The target is a PqqD family protein from the Bacteroidota/Chlorobiota group.

Target sequence: MMMRQFEVPGYAAVSDTGFVFLGNTGETFNMNELAKEIYEQFKLHKNTDDIFNYVLENYEVDRQTFERDFDDFINRLLSFGLVKEL

Starting nanobody, numbered sequentially along the chain: EVQLVESGGGLVQAGGSLRLFCAASGFTVRRYEMAWLRQAPGKRREWVALITIRGRIYYADSVKDRFTISRDNAKNTVSLQMNSLKPEDTAIYFCARHGLIGFDLWGQGTQVTVSS

Modelled complex:
């Protein structure tokens, strides 16, 4: 997995129930608990390898399944404007 | 193949109780955030209850203190105990799996009808 870094735009907000709000467009997105934790790691400027290892250490996930889901998640975040790649 | 199947719906008098069940196959409910949602005639589908991977539980304000979500990891099921039912609880109830973004797997739904 290639190391990648992302930033979260300042107008994005995450609620306790997993909604993410983009203040500049008014769009909302539903993230589950794991997705919210991953998104917070991007706010802390963690790279993809660090986040991947964090999830494997703290969640009972299948490695290969999560690898695919994580890649898809990143692509969806990029397409929605919820992150920018550095 | 992954699947969710709801059961336990039916007709009940106001003030009564029902327990809904959601059986999962092809994946383990323990590894996912699971939810119950409902859709009343002519209304948008709304979430009702959520149970996270780590077991944290959230309820919509309209059902708080009346409904209880639970997860049985051994039976691979999620259930919804509904007490003090009101006519406005009448809806099709759906079990759903919450992916990283949005719900990515749905059951067919089970009808709950609360008569006054």
């Amino acid at each position: 997995m290639m190391m990648r870094q992302f930033e979260v735009p300042g107008y994005a907000a995450v609620s306790d129930t997993g909604f993410v709000f983009l203040g500049n467009t008014g769009e909302t997105f539903n993230m589950n608990e794991l997705a919210k934790e991953i998104y917070e790691q991007f706010k802390l400027h963690k790279n993809t390898d660090d986040i991947f290892n964090y999830v494997l250490e703290n969640y009972e996930v299948d490695r290969q399944t999560f690898e695919r889901d994580f890649d898809d998640f990143i692509n969806r975040l990029l397409s929605f404007g919820l992150v920018k790649e550095l | 193949e992954v699947q969710l199947v709801e059961s336990g719906g039916g007709l009940v008098q106001a003030g009564g109780s029902l327990r809904l069940f959601c059986a999962a196959s092809g994946f383990t409910v323990r590894r996912y955030e699971m939810a119950w949602l409902r859709q009343a005639p002519g209304k948008r589908r709304e979430w009702v209850a959520l149970i996270t991977i780590r077991g944290r539980i959230y309820y919509a304000d309209s059902v708080k203190d009346r409904f209880t979500i639970s997860r049985d990891n051994a039976k691979n099921t999620v259930s919804l105990q509904m007490n003090s039912l009101k006519p406005e609880d009448t809806a099709i109830y759906f079990c759903a799996r919450h992916g990283l973004i949005g719900f990515d797997l749905w059951g067919q739904g089970t009808q709950v009808t609360v008569s006054s």

Every structure and every effect on binding described here comes from computation, not from an experiment.

If tyrosine is engineered into the nanobody in place of Gly99, in CDR3, the target is predicted to find it a far looser partner. Gly99 makes a backbone hydrogen bond to the target's Asn32, while the variant has no reliable modelled pose. A large ring may simply not fit where the loop runs so close to the target. The starting design remains the parent, the design each new variant is built on and compared with.

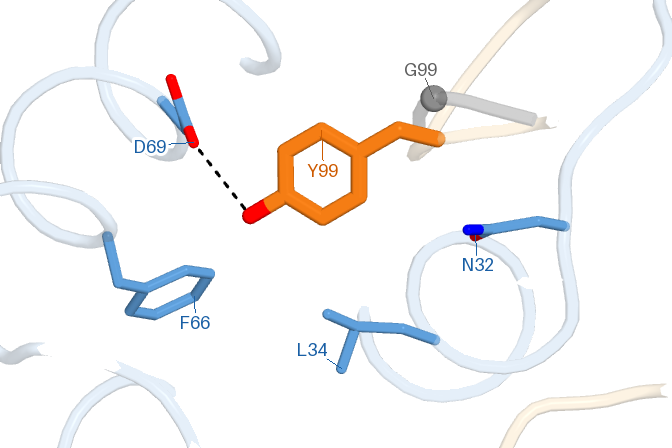
Tyrosine in place of Gly99 near the target's Asn32, Leu34, Phe66 and Asp69, with the old residue gray, the new one orange and target residues blue. Dashes in these pictures mark polar contacts in a single prediction; the description keeps to bonds found in a majority of the models.

The predicted verdict on tryptophan in place of Tyr58, in CDR2, together with proline in place of Ile101, in CDR3, is greatly reduced binding. Tyr58 only grazes the target's Asp16, but Ile101 packs against its Phe73, Arg76 and Phe80 and hydrogen-bonds to Arg76 through the backbone. The variant finds no convincing pose. Proline, which constrains the backbone, is the likelier culprit, though the pair cannot be separated. Neither is kept.

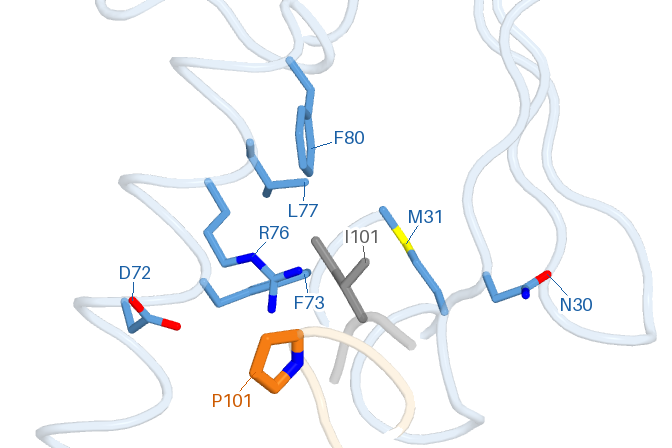
Proline in place of Ile101, laid onto the parent's pose beside the target's Phe73, Arg76 and Phe80.

Grafting lysine onto the parent in place of Arg30, in CDR1, leaves its predicted grip about the same. Lysine preserves the positive charge and the salt bridge to the target's Glu60, although it no longer packs against that residue and the binder's neighboring Arg31 loses its own bridge to Glu60. One salt bridge here seems to be enough. Arg30 stays.

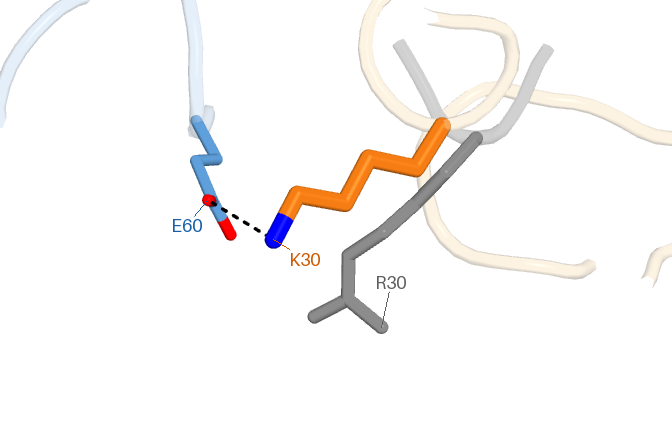
Lysine in place of Arg30, with the target's Glu60.

The variant with histidine in place of Arg31, in CDR1, and leucine in place of Ile101 is predicted to perform better than the parent. His31 gives up the salt bridge to the target's Glu60 but packs against both Glu60 and Val61. Leu101 keeps isoleucine's contacts and also reaches the target's Met31, while the binder's Leu100 loses its backbone hydrogen bond to Asn32. Broader packing at either site could explain the gain. Both replacements go into the new parent.

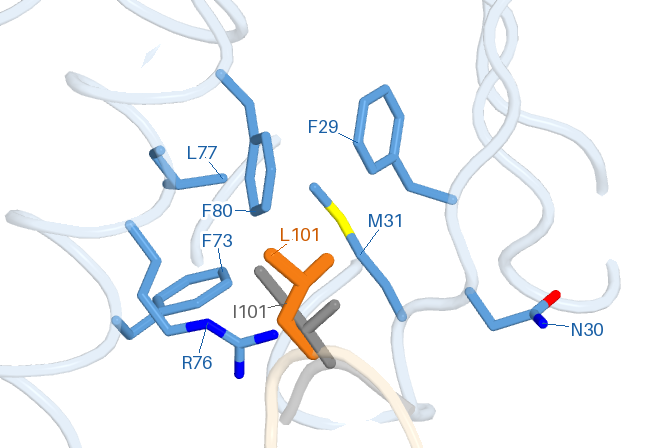
Leucine in place of Ile101, with the target's Met31, Phe73, Arg76 and Phe80.

Phenylalanine in place of Leu100, in CDR3, plus isoleucine in place of Leu101, versus the parent: a tie in predicted binding. Leu100 sits among the target's helical residues Leu34, Ala35, Asp69 and Phe73. The larger ring also reaches Ile38 and Phe66, and the backbone bond to Asn32 returns. Ile101 picks up the target's Phe29 but lets go of Met31 and Arg76, and the binder's His31 slips off Glu60. Gains and losses may cancel, and the parent stands.

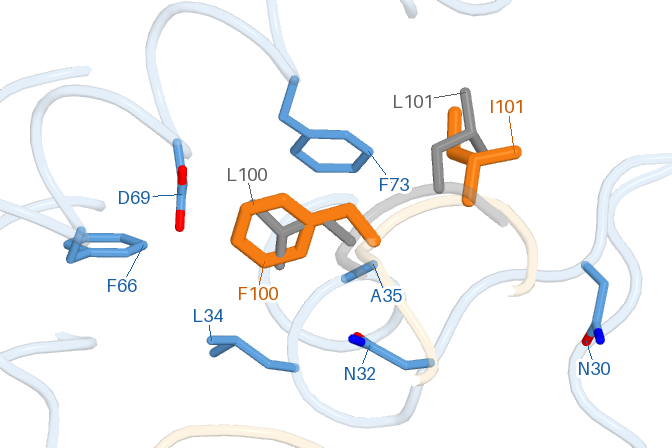
Phenylalanine in place of Leu100 and isoleucine in place of Leu101, with target residues including Leu34, Ala35, Phe66 and Phe73.

Tryptophan in place of Ile53, in CDR2, seems to hurt binding in the model. Isoleucine packs against the target's Leu34 and Tyr59, whereas tryptophan holds only Tyr59. Nearby, the binder's Arg30 stops packing on Glu60, His31 leaves Val61, and Arg54 loses its hydrogen bond to the backbone of Asn58. The bulky ring probably unsettles this whole patch, and it is dropped.

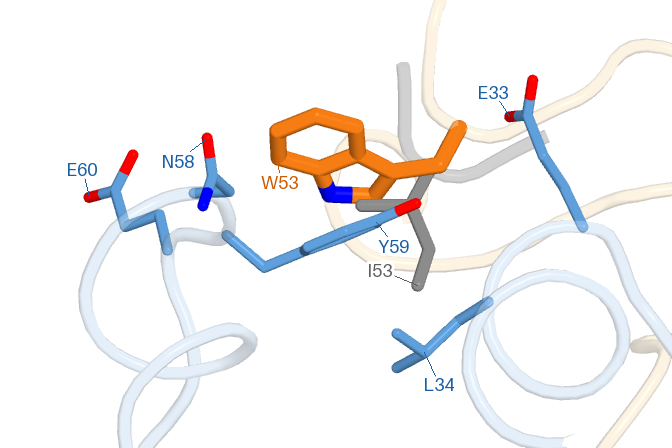
Tryptophan in place of Ile53, with the target's Leu34, Asn58, Tyr59 and Glu60.

With asparagine in place of Gly99 and arginine in place of Leu100, the nanobody is expected to be a much looser partner. The parent uses these positions for a backbone bond to the target's Asn32 and for packing between its helices, but the variant yields no trustworthy pose. Crowding at 99, a charge in the largely hydrophobic pocket at 100, or both could be responsible. The parent is unchanged.

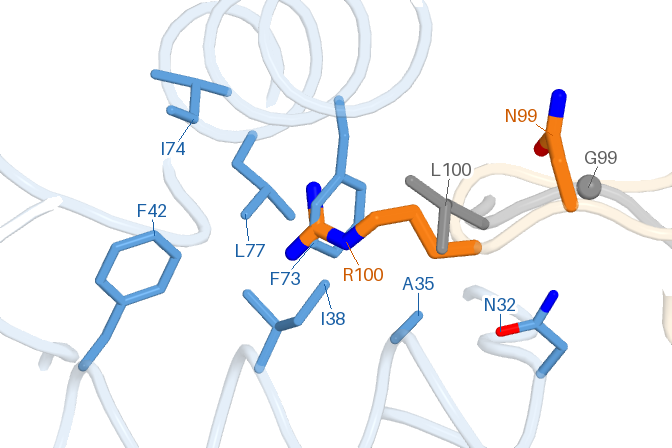
Asparagine in place of Gly99 and arginine in place of Leu100, laid onto the parent's pose near the target's Asn32, Ala35, Ile38 and Phe73.

For arginine in place of Tyr58 with threonine in place of Leu100, the computed verdict is reduced binding. Tyr58 has no steady contact in this parent, and arginine merely brushes the target's Thr17. Thr100 keeps Ala35 and Phe73 and hydrogen-bonds to Arg76, but loses Leu34 and Asp69. The binder's His31 also comes away from Glu60 and Val61. A small polar side chain plausibly underfills the pocket, though its effect is not isolated. Both replacements are discarded.

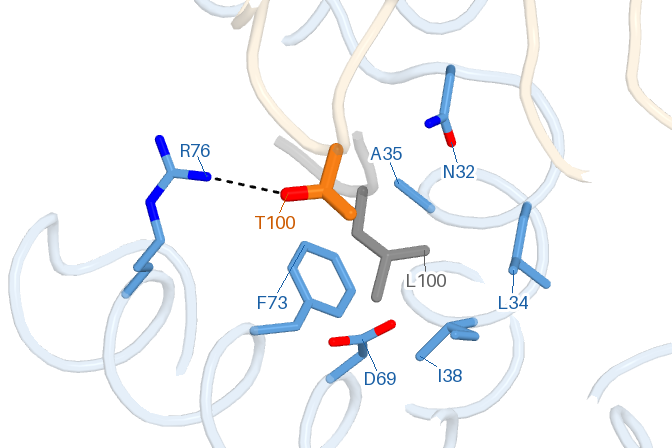
Threonine in place of Leu100, with the target's Leu34, Ala35, Asp69, Phe73 and Arg76.

Grafting asparagine alone in place of Gly99 loosens the predicted grip. The backbone bond to the target's Asn32 survives and the binder's Leu100 regains its own, but Leu101 loses its hydrogen bond to Arg76 and its packing on Phe80. The added side chain appears to shift the loop, so glycine stays. The setback is smaller than with the earlier pair, suggesting that Arg100 did additional harm there.

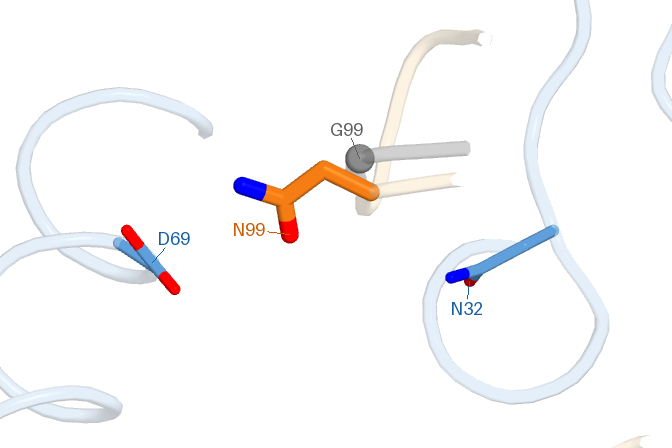
Asparagine in place of Gly99, with the target's Asn32 and Asp69.

The variant with glutamine in place of Gly102, in CDR3, performs on par with the parent in the prediction. It keeps the backbone pairing with Asn30, on a target strand, and adds a hydrogen bond to Arg76. The loop gains further bonds to Asn30 and Asn32, but the binder's Leu101 loses its bond to Arg76 and His98 leaves Met31. There is evidently room for a side chain here, but this one brings no net benefit and is not kept.

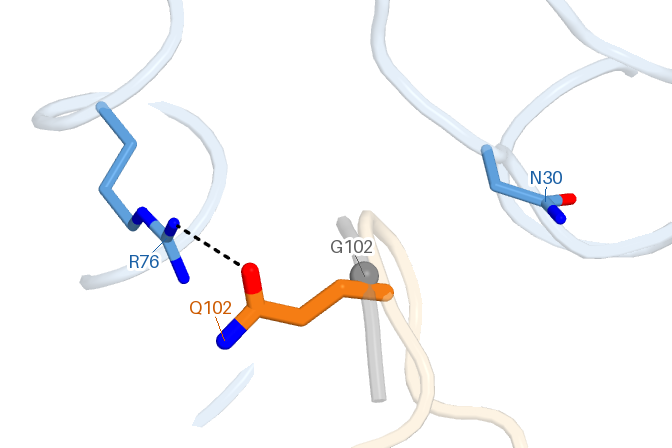
Glutamine in place of Gly102, with the target's Asn30 and Arg76.

Valine in place of Gly99 versus the parent: the predicted advantage goes to the parent. The backbone bond to the target's Asn32 again persists and the binder's Leu100 recovers its own, while His98 stops packing on Met31. Aromatic, polar and branched side chains have all fared worse here, which suggests the loop needs glycine's small size or backbone freedom.

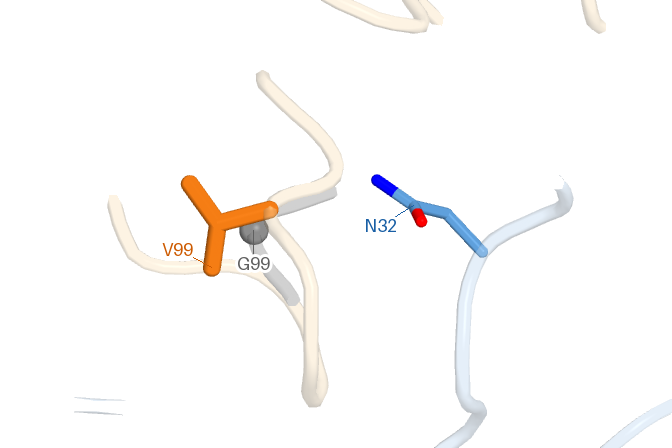
Valine in place of Gly99, with the target's Asn32.

Histidine in place of Tyr32, in CDR1, seems to help modelled binding. Tyrosine lightly touches the target's Thr65 and Asp69, and histidine only skims Thr65. Elsewhere, the binder's Arg54 loses a salt bridge to Glu37, and His98 stops packing on Asn30 and Met31. These contacts do not explain the improvement. His32 is carried forward.

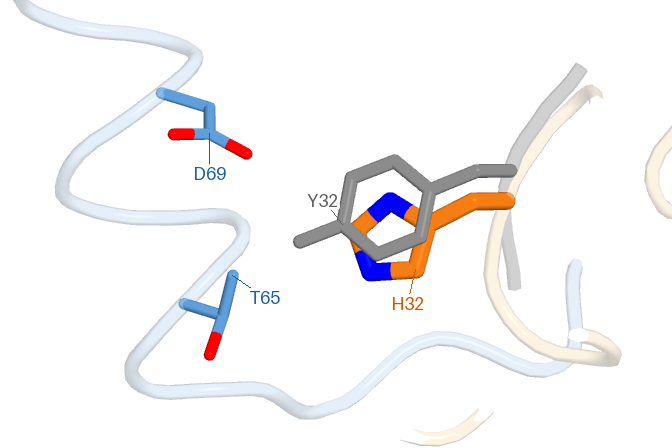
Histidine in place of Tyr32, with the target's Thr65 and Asp69.

If aspartate goes in place of Gly102, the target is expected to find the nanobody a tighter partner. Asp102 retains the backbone pairing with the target's Asn30 and adds a hydrogen bond to that residue's backbone. The binder's His98 packs on Asn30 and Met31 again, and Leu100 recovers its bond to Asn32. The short side chain may pin the loop to the target strand in a way that the longer glutamine did not in an earlier parent. Asp102 joins the parent.

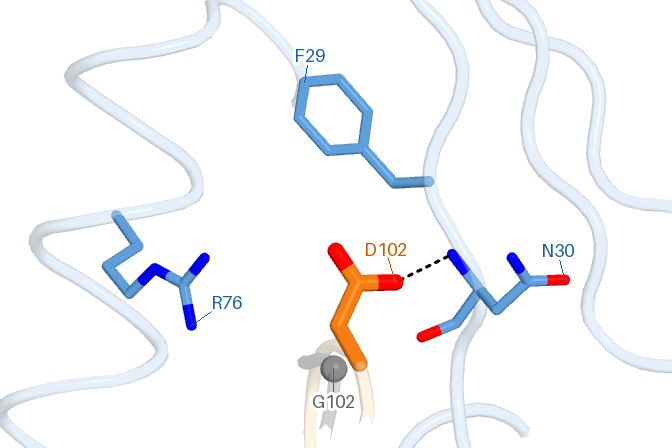
Aspartate in place of Gly102, with the target's Phe29, Asn30 and Arg76.

The model's verdict on valine in place of Arg56, in CDR2, is essentially unchanged binding. Arginine forms a salt bridge with the target's Glu33, while valine makes no lasting contact. The bridge apparently adds little, perhaps because water competes for both charges. Arg56 is retained.

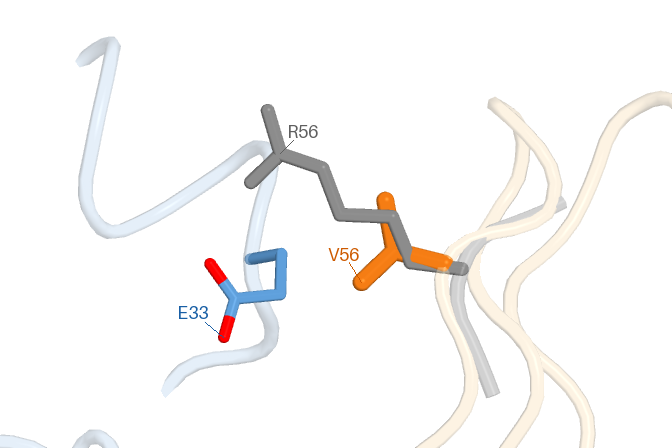
Valine in place of Arg56, with the target's Glu33.

Grafting arginine in place of Ile53 greatly loosens the predicted grip. In this parent isoleucine packs only against the target's Tyr59, and arginine touches both Tyr59 and Leu34, so lost contacts are not the explanation. Holding a long, charged side chain against these hydrophobic residues may be costly. Together with the tryptophan result, this points to a compact nonpolar residue, and Ile53 stays.

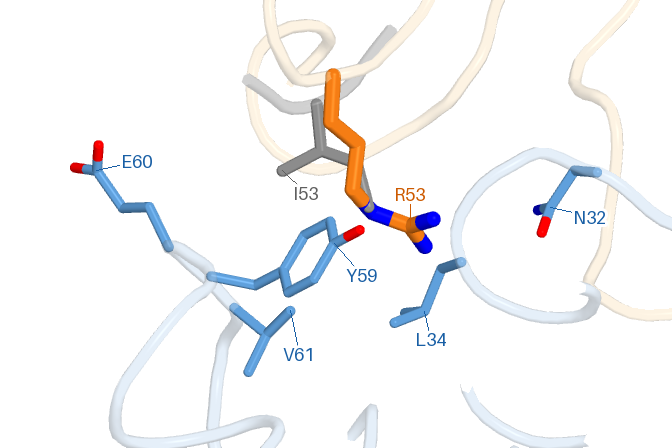
Arginine in place of Ile53, with the target's Leu34, Tyr59 and Glu60.

The variant with isoleucine in place of Leu101 is predicted to outperform the parent. Both residues pack against the target's Phe29, Phe73 and Arg76, but isoleucine gives up Phe80 and the backbone bond to Arg76. The binder's Asp102 now packs on Phe29, while His98 leaves Met31. The contacts offer no clear reason, though isoleucine's branching near the backbone may steady the loop. It is kept, restoring the starting residue. That hints that His31 drove the earlier joint gain with Leu101, although the surrounding sequence has since changed.

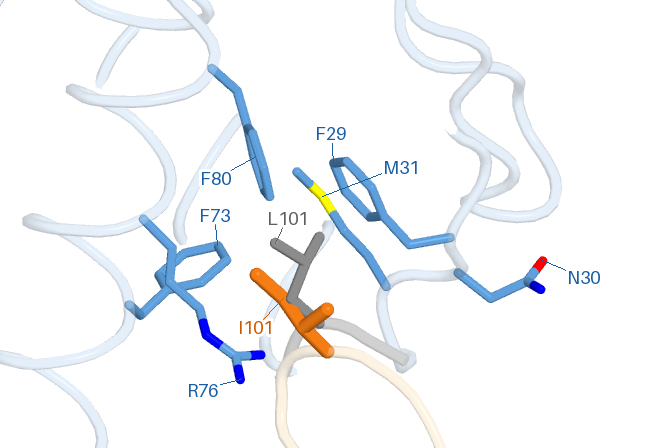
Isoleucine in place of Leu101, with the target's Phe29, Phe73, Arg76 and Phe80.

This variant is the best overall, with a confidently modelled interface and far better predicted binding than the starting nanobody. It differs from the start at His31, His32 and Asp102.

Final sequence: EVQLVESGGGLVQAGGSLRLFCAASGFTVRHHEMAWLRQAPGKRREWVALITIRGRIYYADSVKDRFTISRDNAKNTVSLQMNSLKPEDTAIYFCARHGLIDFDLWGQGTQVTVSS

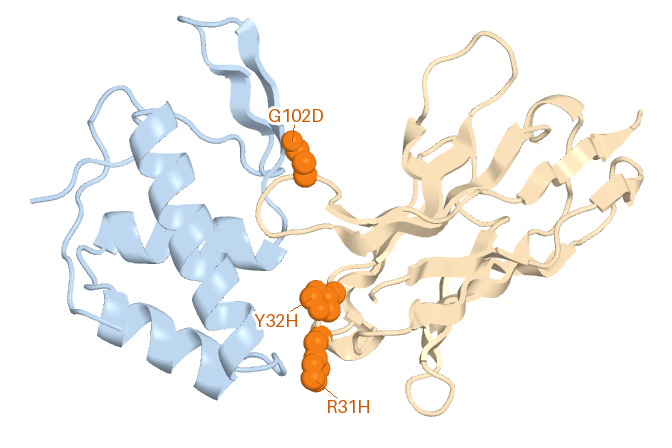
The whole final complex, with the target pale blue, the binder pale orange and the side chains that differ from the start as orange spheres.

For this target, the predictions favor a CDR3 that lays its backbone along the target's Asn30 and Asn32 and sets hydrophobic side chains against the helices. Binder position 99 does best as glycine. Position 100 suits leucine, or possibly phenylalanine, against the target's Leu34, Ala35 and Phe73. Position 101 favors isoleucine against Phe29, Phe73 and Arg76, and position 102 favors aspartate bonded to the backbone of Asn30.

In the other loops, the predictions favor isoleucine at binder position 53 against the target's Tyr59, and histidine at 32 for reasons that remain unclear. Either arginine or lysine at 30 pairs with the target's Glu60, and histidine at 31 packs well along Glu60 to Asp62, though it was never tried alone. The salt bridge from binder position 56 looks dispensable.

The modelled results argue against adding a side chain at 99 or putting a bulky or charged residue at 53. With less certainty, since these came in pairs, they also discourage polar or charged residues at 100 and proline at 101.